Designing a minibinder against a zinc ribbon domain-containing protein from Bacteroidota

Target sequence: MEVSMEREQVDYILVYFSYLMTSDEALALRHCTSSEKLATMTEGDREKMTPIYLSKGWLTDEKDALDLLKDGIDRFYQNVAERIMAEHADKVFMNKCPKCGRLARTPKARQCGHCGNEWR

Starting binder: SEEVIRELERYAKELVKEPDKEKLRKAIELAKKNGLGHIFLYFLSKYHPEAFGPSLEALHQLWIRYPKEEFVNIIYDILRDYNQ

Here is the predicted structure of the unmutated complex.
Amino acid sequence: MEVSMEREQVDYILVYFSYLMTSDEALALRHCTSSEKLATMTEGDREKMTPIYLSKGWLTDEKDALDLLKDGIDRFYQNVAERIMAEHADKVFMNKCPKCGRLARTPKARQCGHCGNEWR
Amino acid sequence: SEEVIRELERYAKELVKEPDKEKLRKAIELAKKNGLGHIFLYFLSKYHPEAFGPSLEALHQLWIRYPKEEFVNIIYDILRDYNQ
């Protein structure tokens, strides 16, 4: 049984410490984002834009990047956040509320969204 | 439409200078109604690249995964906390 990080922690790391992703991880994330953009297009526009997106690196057919997505976007997020904490914990500022101990929503927050405590 | 896109840009310019949750909610509602979430997030990154530039792909995924009001709170907290 795997112990998963909480969704809020994963999102915090991915939003504010995304510069710690590997090249394959960043490419995989961009691929997911680009795929969602293409999904909003008509079939005809999608057919025209897909080769352009591939040529620009906004989509990828690289096996190493695509393999990171094999278990879905949620598992990908978990894996990236866990790797960042395993390898770069010293670079990740976890802004925890001094009263309740829960993670604040941003690294620069001065208030806790969970218990209402305010600091500095 | 071009009109909606201009309105979303105007919202982003105003919000990065003076964060306001109700105005943000209105901007997000407009973007969702028109399928222009990616455009609104792009404008936030254009006008506040320090806060939104590095995280644009991650924020777009949150846009997809989170209910509207929860996403409003996330973006508002970024606007508030990075507008010093």

Every structure and binding outcome here comes from computation rather than experiment.

1. The first candidate is D81E, in helix 5 of the binder. D81 hydrogen-bonds to the target's T106 and Q111 and rests against T106, K108 and A109. Built from the starting design, our first parent, the variant is predicted to be the weaker binder. Glutamate keeps the T106 bond and reaches the backbone of K108 and A109, but loses Q111, while the binder's Y82 and Q84 lose contacts. The longer side chain may unsettle this end of the helix.

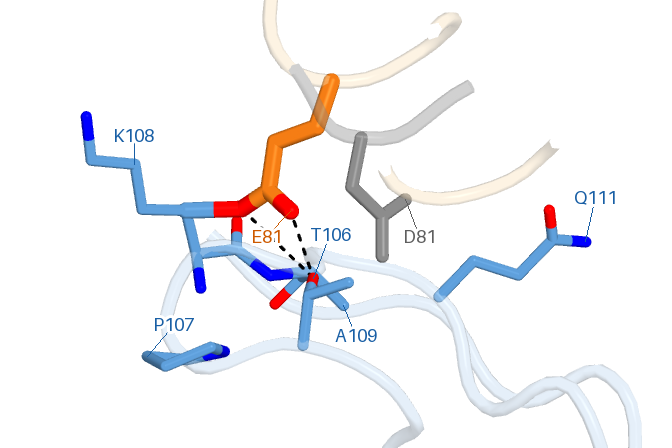
D81E beside target T106, K108, A109 and Q111, with the old side chain gray, the new one orange and target residues blue. These views use one predicted model apiece and draw its polar contacts as dashes; only those that persist from model to model count as bonds in the text.

2. D81G removes the same side chain from the target's T106 loop. When it is introduced into the parent, predicted binding is greatly weakened. Glycine only grazes K108. It has no carboxylate to accept hydrogen bonds and is a poor helix former, and both probably matter.

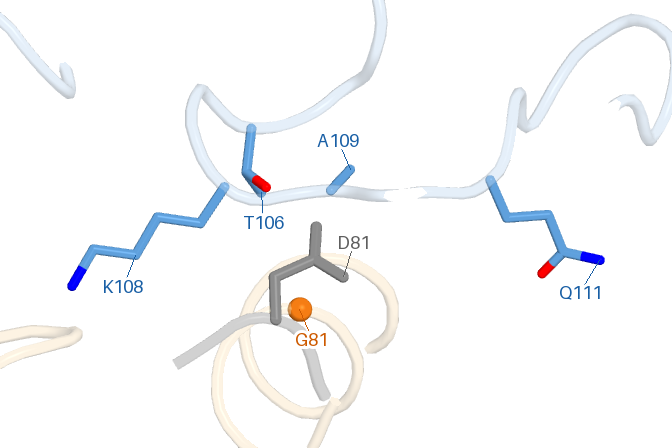
D81G with target T106, K108, A109 and Q111.

3. R80Q changes the neighboring position, where arginine leans on the target's Q111. The computed outcome for engagement of the target is a loss. Glutamine finds no lasting partner, and the binder's Q84 loses its hydrogen bond to target R110. Arginine's reach may help hold this edge together.

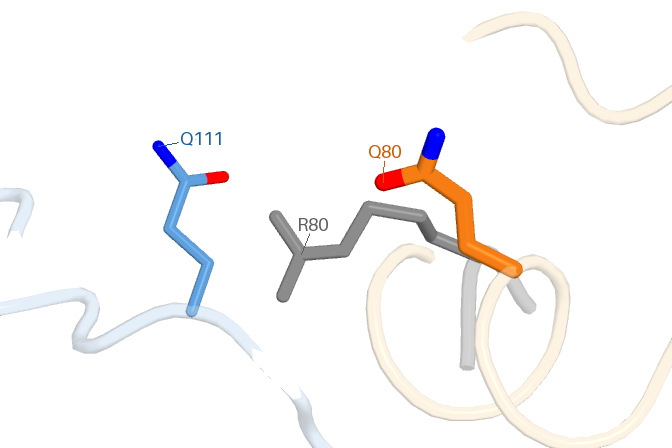
R80Q with target Q111.

4. This candidate combines R65W and Y82D. In helix 4, R65 forms a salt bridge with the target's D74 and touches Y77; in helix 5, Y82 lies against target K108. Put simply, the pair is predicted to make the binder stick less tightly. Tryptophan hydrogen-bonds to target E36 instead, and aspartate makes no stable contact. Losing either the charge pair or the aromatic surface could be responsible.

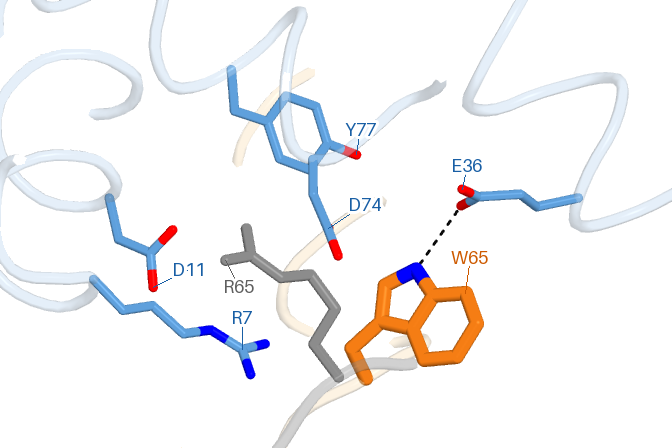
R65W with target R7, D11, E36, D74 and Y77.

5. L59A and Y82F come together. L59, in helix 4, touches the target's V15, and Y82 touches K108. After these substitutions, the binder is expected to bind more loosely. Phenylalanine spreads across target Y16, T106 and K108, but alanine no longer reaches V15. Lost hydrophobic contact may outweigh the gain, though the two effects cannot be separated.

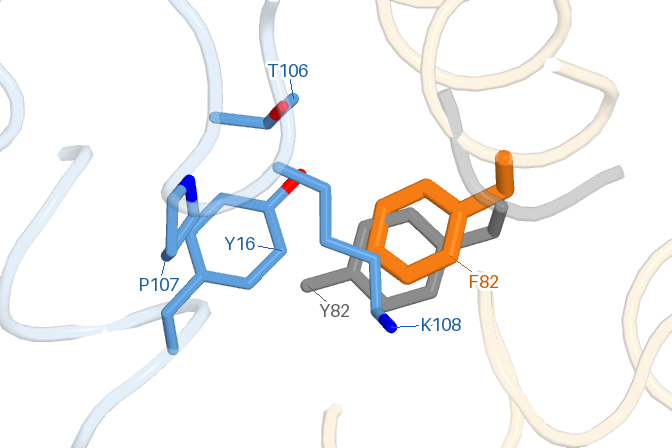
Y82F with target Y16, T106, P107 and K108.

6. E57L and R65Q both lie in helix 4. E57 touches the target's L29 and pairs with R30, while R65 pairs with D74. For the complex, this is a predicted affinity-reducing change. Leucine lies against L29 and R30, and glutamine merely brushes target E36, I73 and Y77. Both salt bridges are gone, but they need not have been equally valuable.

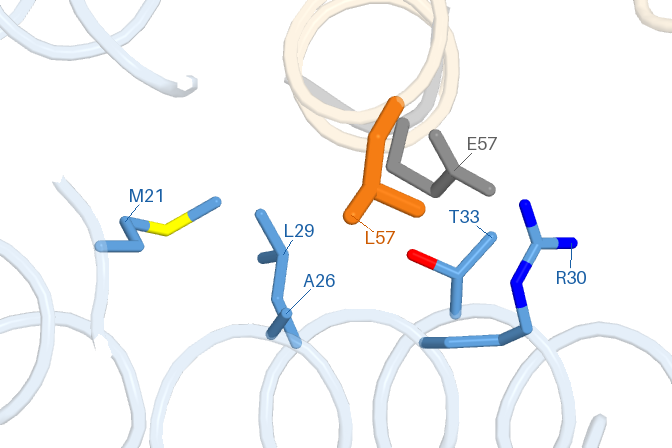
E57L with target A26, L29, R30 and T33.

7. I78F and D81P alter helix 5, where I78 rests on the target's Y16 and D81 bonds to T106 and Q111. Toward the target, this variant is predicted to be by far the weaker binder. No reliable bound arrangement emerges, so there are no contacts to read. Proline could disrupt the helix as well as remove the hydrogen bonds, and phenylalanine could be too bulky.

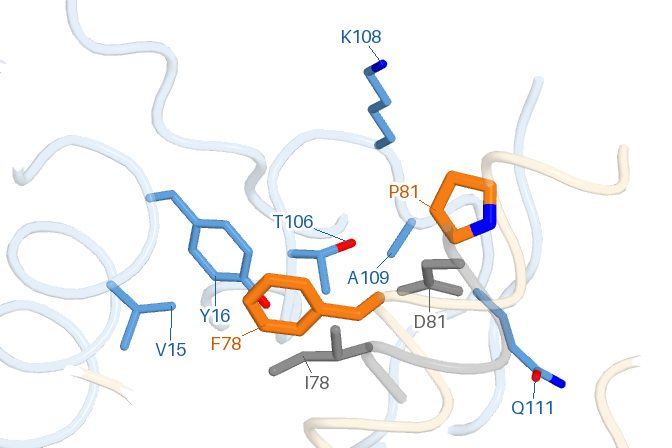
D81P and I78F with target Y16, T106, K108 and Q111.

8. D77N replaces a helix 5 aspartate that forms a salt bridge with the target's R105. When it enters the parent, modelled binding is sharply weakened. Asparagine still touches R105, but the salt bridge is gone. Because the two side chains are nearly the same shape, this comparison points to the charge itself. The starting design remains the parent.

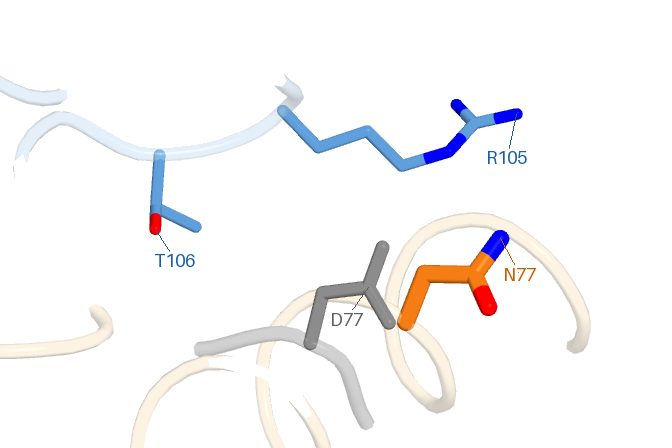
D77N with target R105 and T106.

9. A58V enlarges a helix 4 residue that sits against the target's L14 and V15. The predicted outcome is an improvement. Valine has the same partners, and its extra methyl groups probably fill this hydrophobic patch more completely. A58V is carried forward in the new parent.

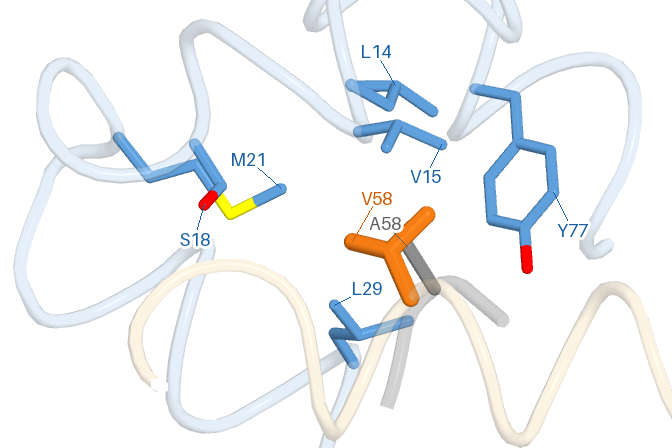
A58V with target L14, V15, M21 and L29.

10. The next candidate pairs R65M with Y66R. In this parent, R65 bridges to the target's D11 and D74, and Y66, in the loop after helix 4, hydrogen-bonds to D11. In short, the binder is predicted to stick about as before. Methionine lies against target I73, D74 and Y77, while R66 takes over the D11 salt bridge despite the nearby positive charge of target R7. A gain and a loss may be cancelling. The parent is unchanged.

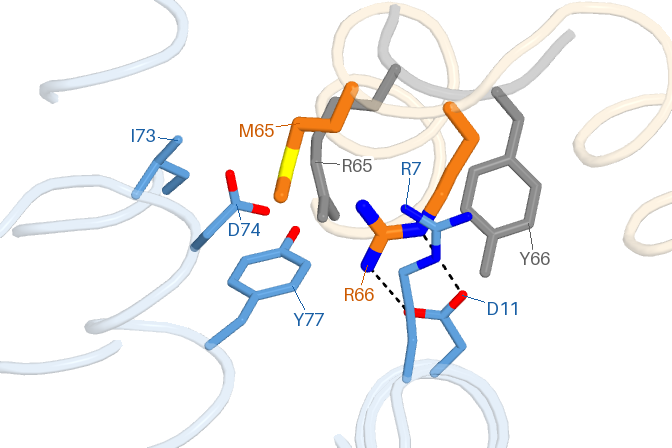
R65M and Y66R with target R7, D11, I73, D74 and Y77.

11. R65Q is combined with I78V. R65 pairs with the target's D11 and D74, and I78 touches Y16. After these substitutions, the binder is expected to bind much more loosely. Valine still meets Y16, but glutamine hardly reaches target I73 and Y77. Unlike in candidate 10, nothing replaces the lost salt bridges, which may explain the drop, although the smaller valine could contribute.

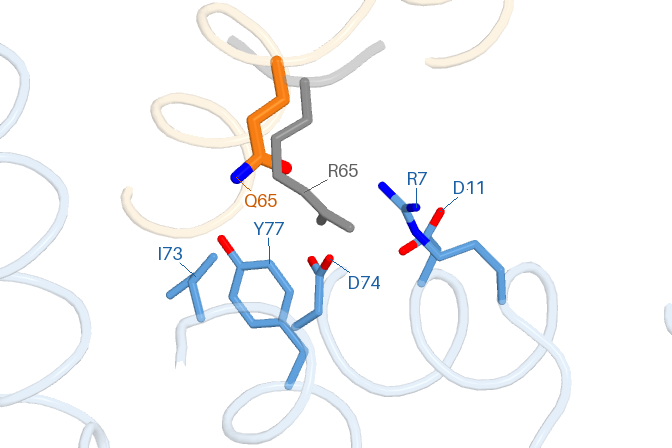
R65Q with target R7, D11, I73, D74 and Y77.

12. Y66F removes the hydroxyl from the tyrosine that hydrogen-bonds to the target's D11. In the modelled complex, it is an affinity-reducing change. Phenylalanine keeps no consistent contact with the target. This suggests that position 66 needs a polar group able to engage D11, and that a ring alone is insufficient.

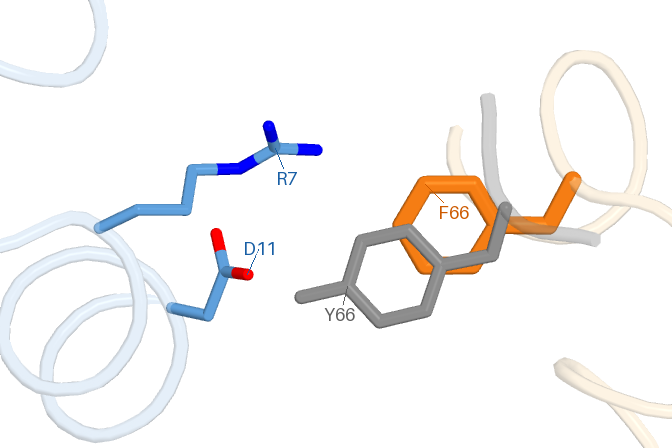
Y66F with target R7 and D11.

13. S55N changes a loop residue just before helix 4, where serine touches the target's V15. The variant is predicted to be neither stronger nor weaker than the parent. Asparagine adds a hydrogen bond to the V15 backbone, but contacts with target L29, E36 and K37 fade elsewhere, perhaps offsetting it. The parent still carries only A58V.

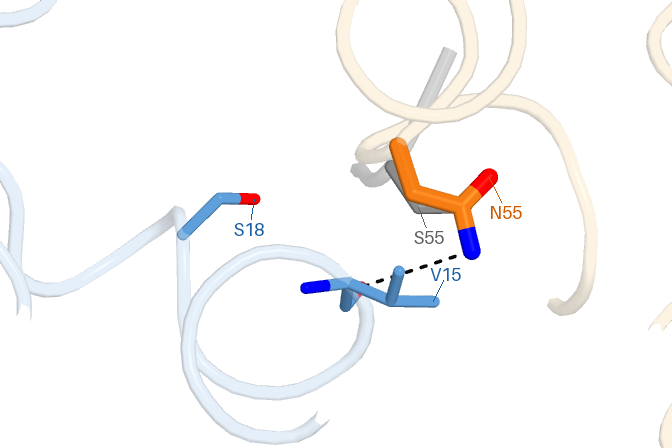
S55N with target V15 and S18.

14. S55N now comes with Y66R, replacing the serine on the target's V15 and the tyrosine bonded to D11. When both are introduced, predicted binding improves. N55 touches V15, R66 forms a salt bridge with D11, and the binder's E70 pairs with target R7. Since S55N alone was neutral, Y66R plausibly contributes, this time with R65 retained, but it may depend on its partner. Both substitutions join the parent.

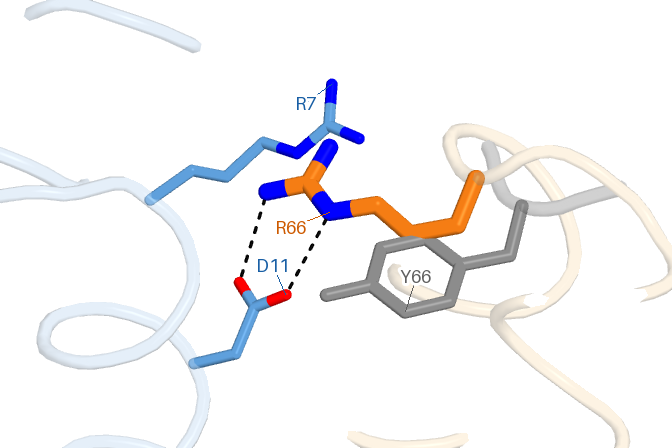
Y66R with target R7 and D11.

15. E57K reverses the charge of a residue that touches the target's L29 and forms a salt bridge with R30. The computed outcome is essentially no change. Lysine lies against R30 despite their like charges, and the binder's R65 switches from target D74 to E36. The R30 salt bridge therefore seems dispensable, and the parent stays as it is.

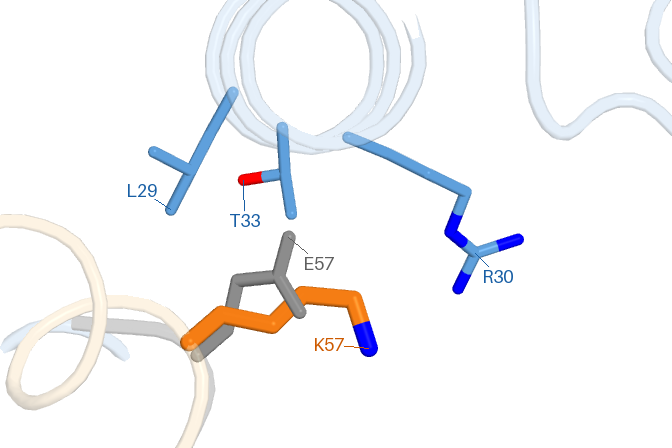
E57K with target L29, R30 and T33.

16. E57R and Q61F are made together in helix 4. E57 contacts the target's L29 and R30, while Q61 hydrogen-bonds to T33 and E36 and touches Y77. Put simply, the pair is predicted to make the binder stick more tightly. R57 hydrogen-bonds to the backbone of target A26 and lies along R30, and F61 settles among L29, C32, I73 and Y77. The ring appears well suited to this largely nonpolar site, but either substitution could supply the gain. Both are carried forward.

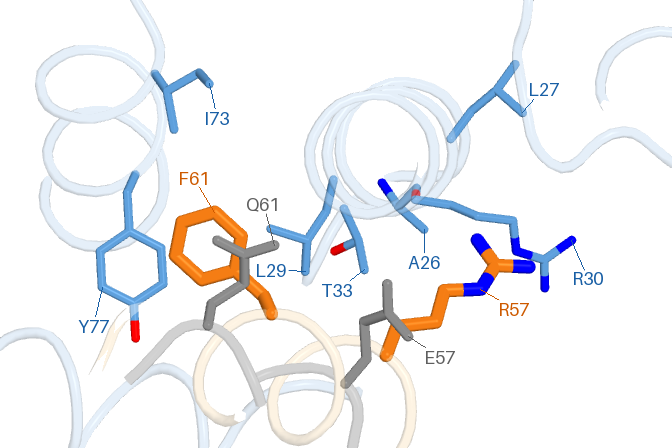
Q61F and E57R with target A26, L29, R30, I73 and Y77.

17. R57H and R66N replace the arginine bonded to the backbone of the target's A26 and the one paired with D11. After these substitutions, the binder is expected to bind far more loosely. Histidine retains only contact with target R30, and asparagine scarcely meets D11. The binder's P54 and N55 also lose backbone hydrogen bonds to target S18. Shorter side chains may loosen both ends of helix 4, though their shares of the loss are unknown.

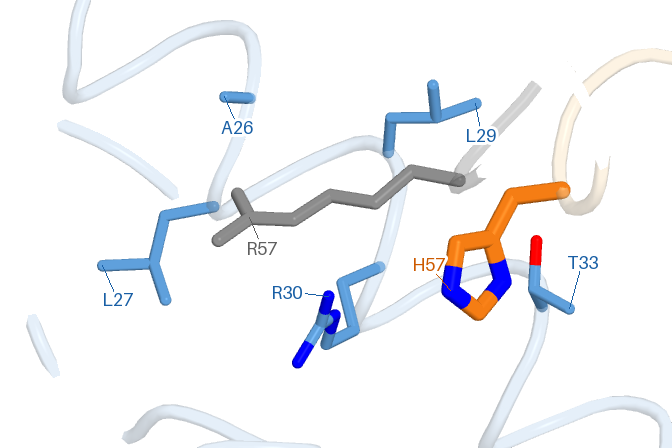
R57H with target A26, L29, R30 and T33.

The best design is candidate 16, carrying S55N, E57R, A58V, Q61F and Y66R. It is predicted to bind far better than the starting design, with a confidently modelled interface.

Final binder: SEEVIRELERYAKELVKEPDKEKLRKAIELAKKNGLGHIFLYFLSKYHPEAFGPNLRVLHFLWIRRPKEEFVNIIYDILRDYNQ

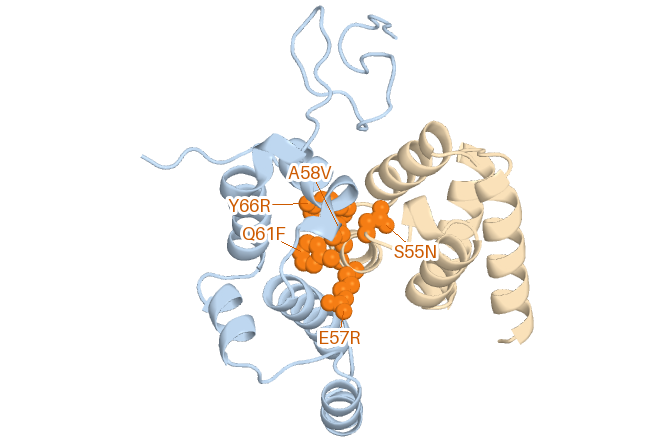
The final complex, with the target pale blue, the binder pale orange and the side chains that differ from the start as orange spheres.

The predictions favor a hydrophobic center on helix 4, with polar contacts around it. Binder position 58 prefers valine to alanine against the target's L14, V15, M21 and L29. Phenylalanine at 61 covers target L29, C32, I73 and Y77, although its benefit is seen only together with arginine at 57. Beyond it, the favored designs keep arginines at 65 and 66, facing the target's acidic E36, D74 and D11, and glutamate at 70 opposite target R7. Position 57 tolerates either charge, and asparagine at 55 is neutral by itself.

On helix 5, the predictions favor the original residues: aspartate at 77 for the target's R105, aspartate at 81 for T106, and arginine at 80. I78 and Y82 rest on target Y16, but neither is tested alone. The clearest changes to avoid are neutralizing D77, lengthening or removing the side chain of D81, replacing R80 with glutamine, and leaving position 66 without a polar group that reaches target D11. Evidence from paired substitutions also argues against proline at 81 and against glutamine or tryptophan at 65.